Mutating a nanobody against arsenate reductase

The nanobody covered a largely polar surface of a gammaproteobacterial arsenate reductase, made of short stretches of helix and neighboring loops rich in arginine and lysine. All structures and binding effects described here were computed, not measured, and may be mistaken.

Target sequence: MITLYGIPNCDTVKRARQRLDAGNIQYRFHDFRRDGLEPALAQHWLQQLGADTVLNRRGTSWRALPDADKTDLDTARASALIVAHPSIVKRPVFDRDGALRVGFAKGEEDAVLAWLKG

Starting nanobody: QVQLVESGGGLVQAGDSLRLSCAASGRTDNIDLMAWFRQAPGKEREFVAAITLFGGTTYYADSVRGRFTISKDNAKNTVNLRMNSLKSEDTAIYYCAAVEQYDGDLIAIPRLYAYWGQGTQVTVSS

Modelled complex:
């Protein structure tokens, strides 16, 4: 089972979904702006991938946060921040039977699709 | 990182048209929205227009709606601003800006954009 986590009106997520649909890759979409992210899931992503991989520090939602909230993050504080502000997470996040991969950068699209099929 | 370079500015008369271009280079793979801002002398930088790079969704400030058109050329990694019916109030330095993974909110707030160009001057004389 493949789960694609993202925000439906995010341009990168739209591009990823179009590519998966065109490749006949079956997946469940989880809209984390509408439905949020469970604390245990956020902590799991941080532990498996690291904060630098999970957090979108170049996005508007991250840049809108107070500086005090972004200082000296450990896993517990980063997880709480993600639960409070899910839009600070890089998207899409792909979960393929527990294996995780983040992003759909234009230079990496084919590699991500191959990974999803594999 | 990412470099944004504006071009196409100049001196024109009221009622004229101009076309600005912004070329993006470097590590652009994660940019999904590009925007134009402008700053007139003694004023704060203000939002003009934006476009998403895959879906092509456009956004405009009320002051330019119907006169300005933003478009993209993905093959050239450029975004264009066609400015028609220029007024003296449009005189400003025009800046290109970009963000990774725009989330549908806060489009008009300059400090939230990660990347900025150097600007190009547009002067509209009466």
């Amino acid at each position: 089972m493949i789960t694609l986590y993202g925000i439906p009106n995010c341009d990168t997520v739209k591009r990823a979904r179009q590519r998966l649909d065109a490749g006949n890759i079956q997946y469940r979409f989880h809209d984390f702006r509408r439905d949020g992210l469970e604390p245990a899931l956020a902590q799991h992503w941080l532990q498996q991938l690291g904060a630098d991989t999970v957090l979108n520090r170049r996005g508007t939602s991250w840049r809108a946060l107070p500086d005090a909230d972004k200082t000296d993050l450990d896993t517990a504080r980063a997880s709480a921040l993600i639960v409070a502000h899910p839009s600070i997470v890089k998207r899409p996040v792909f979960d393929r039977d527990g294996a995780l991969r983040v992003g759909f950068a234009k230079g990496e699209e084919d590699a991500v699709l191959a990974w999803l099929k594999g | 990182q990412v470099q944004l370079v504006e071009s196409g500015g100049g001196l024109v008369q009221a009622g004229d048209s101009l076309r600005l271009s912004c070329a993006a280079s470097g590590r652009t793979d994660n940019i999904d929205l590009m925007a134009w801002f402008r700053q007139a002398p003694g004023k704060e930088r203000e939002f003009v227009a934006a476009i998403t790079l895959f879906g092509g969704t456009t956004y405009y400030a009320d002051s330019v709606r119907g006169r300005f058109t933003i478009s993209k050329d993905n093959a050239k990694n450029t975004v264009n601003l066609r400015m028609n019916s220029l007024k003296s109030e449009d005189t400003a330095i025009y800046y290109c800006a970009a963000v990774e993974q725009y989330d549908g909110d806060l489009i008009a707030i300059p400090r939230l954009y990660a990347y900025w160009g150097q600007g190009t001057q547009v002067t509209v004389s009466s």

Residues were numbered sequentially along each chain, without an antibody numbering scheme. The binder's CDR1 lay near target Thr12 and Ala105, CDR2 covered the helix from Asp11 to Gln18, and CDR3 ran along Asn56 to Ala64 and reached Arg91. Each step mutated the template, meaning the best design so far.

The first step evaluated Y113K in CDR3, and the prediction for binding was strongly unfavorable. Tyr113 had hydrogen-bonded to target Arg63 through its backbone, but the mutant could not be placed with confidence. A positive charge may have been unwelcome so near an arginine.

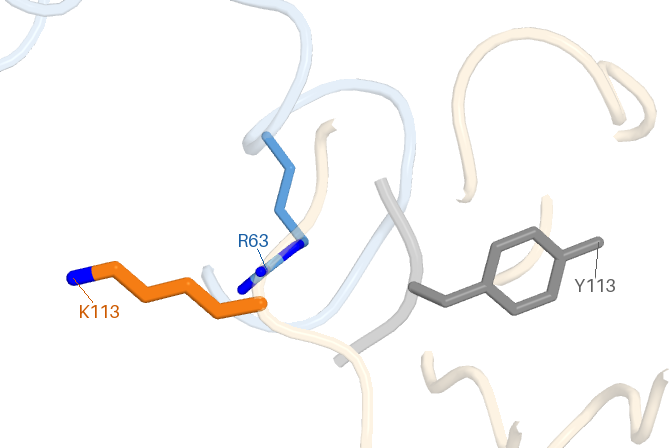
Y113K overlaid on the template's pose near target Arg63, with the old side chain gray, the new one orange and target residues blue. Each close-up shows one of several predicted models, with close polar atoms joined by dashes; the discussion ignores those that don't recur across predictions.

The next step combined D32W, F54K and V99A, one in each CDR, and the predicted consequence was a large loss of binding. Asp32 had hydrogen-bonded to target Thr12, Phe54 had lain against the Asp11 helix, and Val99 had touched target Gly59 and Thr60. No reliable pose emerged, and no single mutation could be blamed.

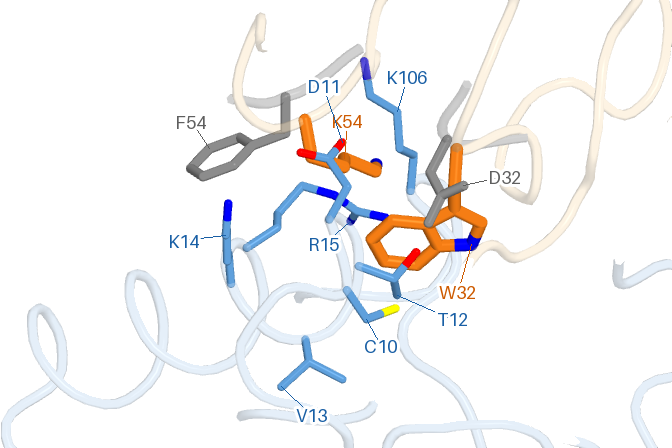
F54K and D32W overlaid on the template's pose near target Asp11, Thr12, Lys14 and Arg15.

With V99T, G104K and L112F in CDR3, the binder was predicted to rank far below the template. Gly104 had only grazed target Asn9, whereas Leu112 had rested on target Thr60, Arg63 and Ala64. The binding arrangement was again uncertain, and the effects of added polarity, charge and bulk could not be separated.

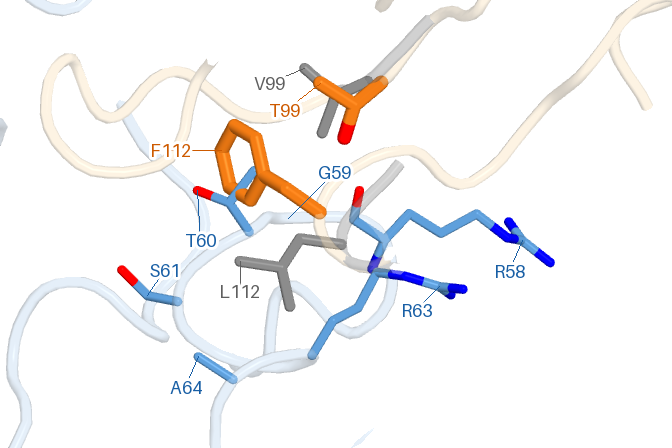
L112F and V99T overlaid on the template's pose beside target Arg58 to Ser61, Arg63 and Ala64.

Placed in CDR3, A114P appeared favorable to predicted binding. Alanine had touched only target Arg58, while proline reached Arg63 as well. Its ring probably offered more nonpolar surface to the arginines and may have stiffened the loop. This design became the template.

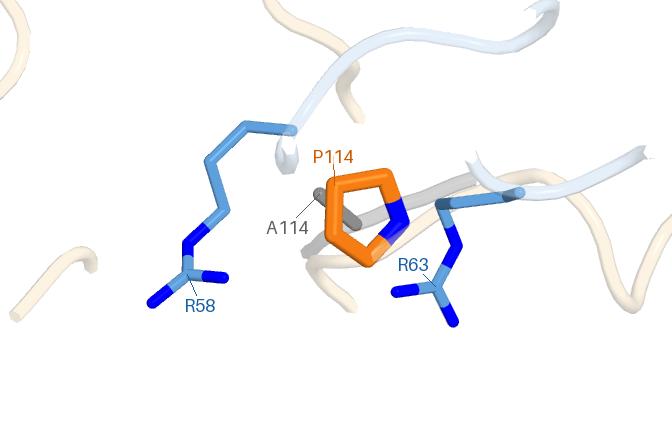
A114P beside target Arg58 and Arg63.

When L112V was evaluated, the computed verdict was strongly unfavorable. Valine kept leucine's contacts, but the backbone hydrogen bonds from binder Glu100, Gln101 and Asp103 to target Asn56, Arg91 and Arg33 gave way to others. The shorter, branched side chain may have shifted CDR3.

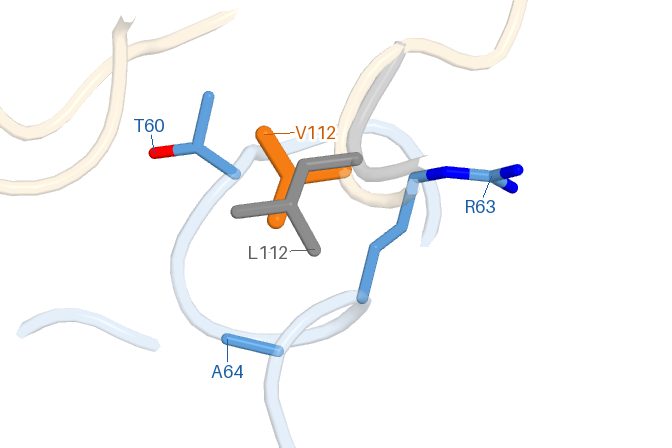
L112V beside target Thr60, Arg63 and Ala64.

For N30W in CDR1, the predicted consequence was a gain in binding. Asparagine had scarcely reached target Ala105, whereas tryptophan lay against Lys90, Gly103 and Ala105. The broad indole ring plausibly covered a surface that the small amide had left unused. The mutation was carried forward.

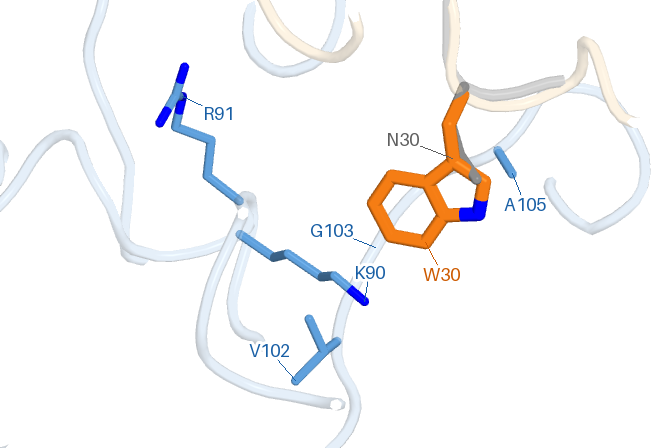
N30W among target Lys90, Arg91, Val102, Gly103 and Ala105.

With G55E, E100D and Y113W together, the binder was predicted to rank above the template. In CDR2, Glu55 kept glycine's backbone hydrogen bond to target Asp11 and added a salt bridge to Lys14, despite the like charge of Asp11 nearby. Asp100 preserved the contacts with target Asn56 and Arg58, and Trp113, like the tyrosine in this template, only brushed Arg63. Binder Trp30 traded target Ala105 for Val102. The mutations could not be credited individually, and all three entered the template.

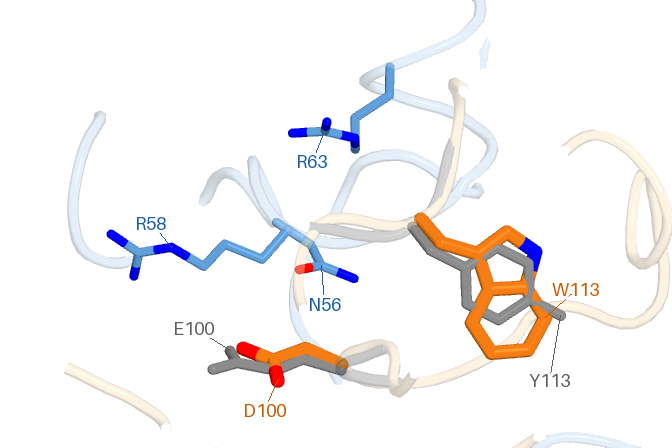
E100D and Y113W near target Asn56, Arg58 and Arg63.

In this template, E55R seemed unfavorable to modelled binding. The backbone bond to target Asp11 survived, but the salt bridge with Lys14 became a meeting of two positive charges. This suggested that Lys14 mattered more than Asp11 in determining the preferred charge.

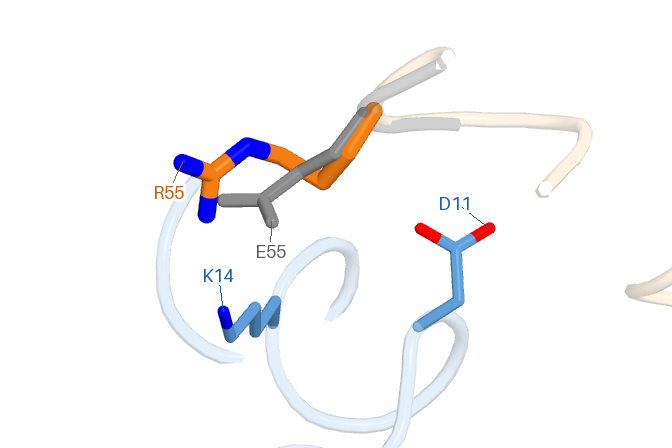
E55R beside target Asp11 and Lys14.

D32P was then evaluated in CDR1, and the prediction was strongly unfavorable. Aspartate had hydrogen-bonded to both the side chain and backbone of target Thr12, while proline hardly met Asp11 or Thr12. Binder Trp30 also left target Lys90 and Val102. Either the missing bonds or proline's rigidity could have been responsible.

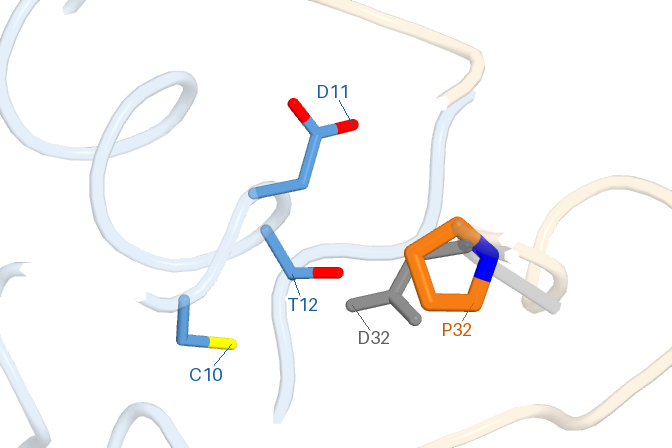
D32P beside target Cys10, Asp11 and Thr12.

For D32G, the computed consequence was a large loss of binding. Glycine also made no bonds to target Thr12, and binder Trp30 moved from its patch to target Arg58. Since rigid and flexible replacements fared alike, aspartate's hydrogen bonds probably anchored CDR1 and outweighed any repulsion from target Asp11.

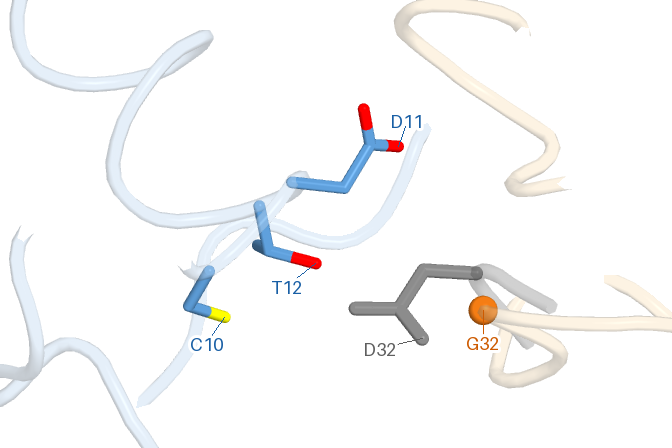
D32G beside target Cys10, Asp11 and Thr12.

With L112Y, the binder was predicted to rank alongside the template, which was retained. Tyrosine covered target Thr60, Arg63 and Ala64 as leucine had, and kept the backbone bond to Arg63. The site apparently accepted a larger side chain more readily than the shorter valine.

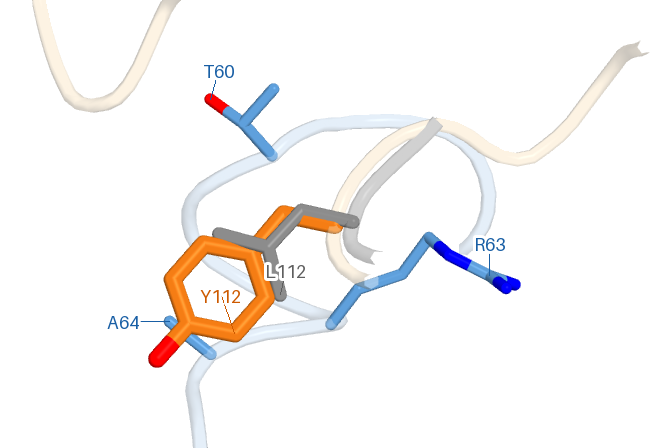
L112Y beside target Thr60, Arg63 and Ala64.

F54Y in CDR2 seemed inconsequential for predicted binding and was not adopted. Tyrosine kept the backbone bond to target Asp11 and the packing against Lys14 and Arg15, but lost touch with Gln18. The shared ring probably did the useful work, as the hydroxyl found no partner on the target.

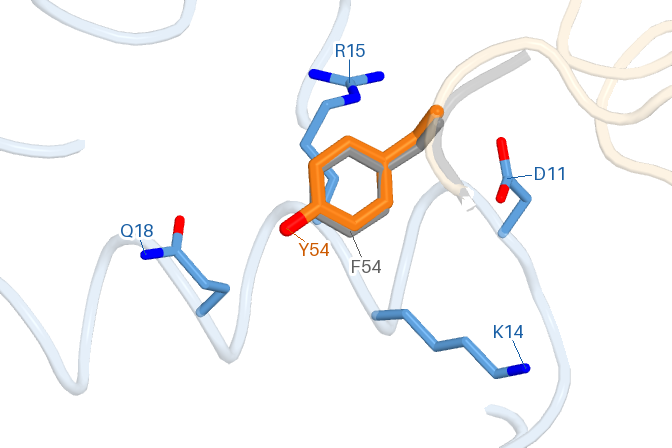
F54Y beside target Asp11, Lys14, Arg15 and Gln18.

W30V, D32H and L112N were evaluated together, and the computed verdict was strongly unfavorable. Val30 touched target Arg58 instead of the tryptophan's patch. His32 bonded to the side chain of target Thr12 but not its backbone, and Asn112 lost target Arg63. Any of these changes could have contributed.

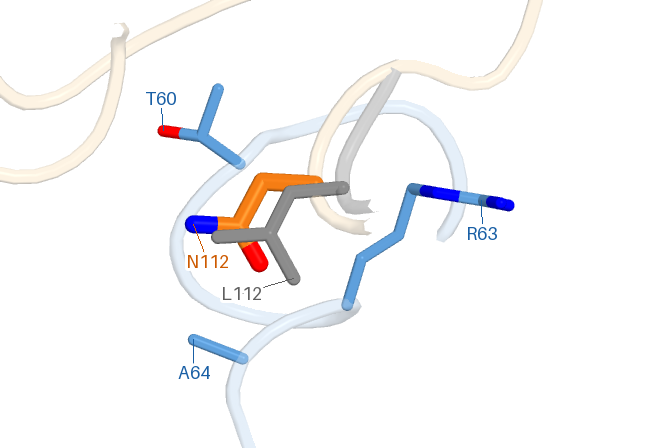
L112N beside target Thr60, Arg63 and Ala64.

For E55Y, the predicted consequence was a loss of binding. Tyrosine lay against target Asp11, Lys14 and Arg15 and hydrogen-bonded to Gln18, but gave up the salt bridge. Binder Asp32 and Leu53 also lost hydrogen bonds. As with arginine, the result suggested that the negative charge was valuable here.

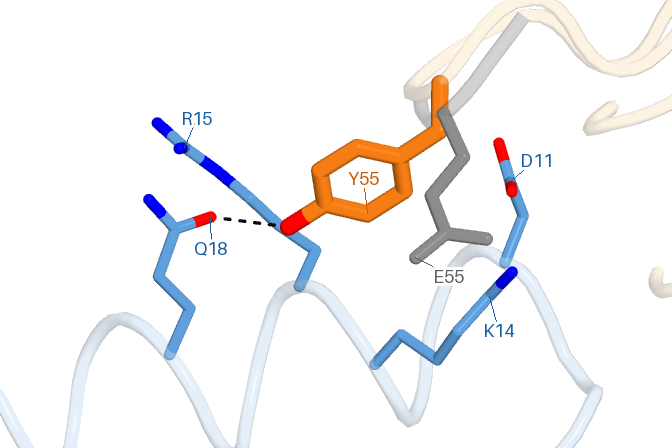
E55Y beside target Asp11, Lys14, Arg15 and Gln18.

With D100T in CDR3, the binder was predicted to rank far below the template. Threonine kept aspartate's contacts and added hydrogen bonds to target Asn56 and Arg58, so the local contacts did not explain the result. Removing an acid near Arg58 may have mattered, as may the bonds that binder Asp32 and Thr52 lost elsewhere.

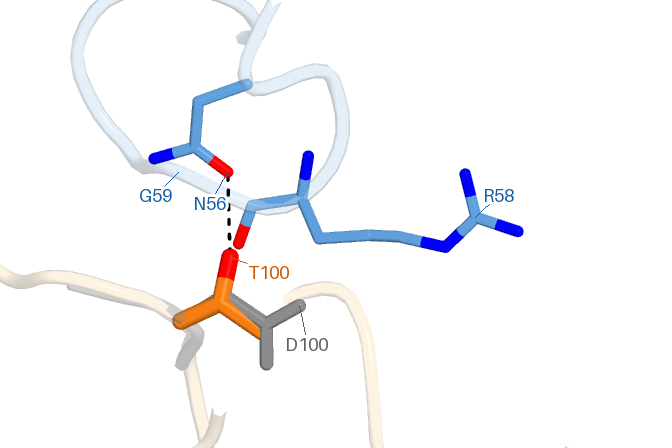
D100T beside target Asn56, Arg58 and Gly59.

Q101D, also in CDR3, appeared strongly unfavorable to modelled binding. Aspartate formed a salt bridge with target Arg91 but lost both of glutamine's hydrogen bonds to that residue, and binder Trp30 left its patch. Glutamine's longer reach and its amide, which can donate to a backbone carbonyl, probably mattered more than charge pairing.

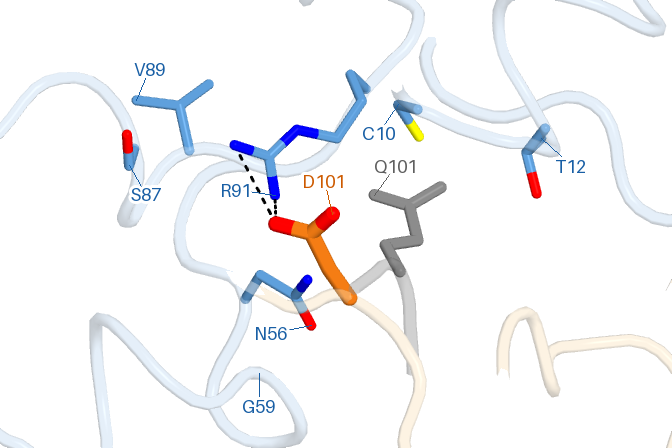
Q101D among target residues including Asn56, Gly59, Ser87 and Arg91.

The best design carried N30W, G55E, E100D, Y113W and A114P. It had a confidently modelled interface and was predicted to bind far better than the starting nanobody.

Final nanobody: QVQLVESGGGLVQAGDSLRLSCAASGRTDWIDLMAWFRQAPGKEREFVAAITLFEGTTYYADSVRGRFTISKDNAKNTVNLRMNSLKSEDTAIYYCAAVDQYDGDLIAIPRLWPYWGQGTQVTVSS

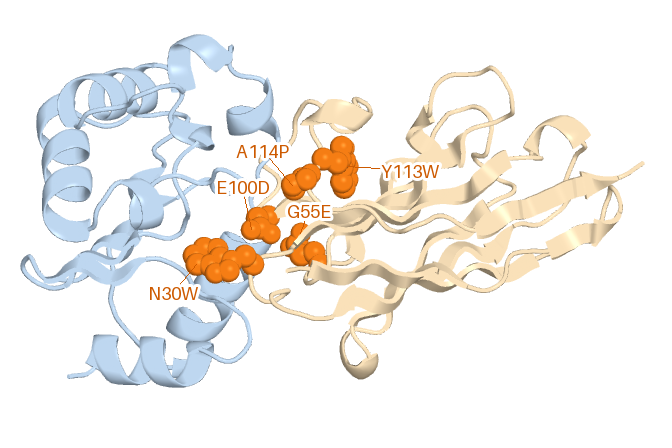
The final complex, with the target pale blue, the binder pale orange and the side chains that differ from the start as orange spheres.

Against this target, the predictions favored tryptophan at binder position 30 to cover target Lys90, Val102 and Gly103, and aspartate at 32 to hold Thr12. CDR2 did best with backbone bonds to target Asp11, phenylalanine or tyrosine at 54, and glutamate at 55 facing Lys14. In CDR3, the predictions favored an acid at 100 near target Arg58, glutamine at 101 against Arg91, leucine or tyrosine at 112, an aromatic residue at 113 and proline at 114.

They argued against positive charge at 55 or 113, valine at 112, and removing the hydrogen-bonding side chain at 32. Even a new hydrogen bond or salt bridge, as with threonine at 100 or aspartate at 101, brought no predicted benefit when established contacts were lost along with it.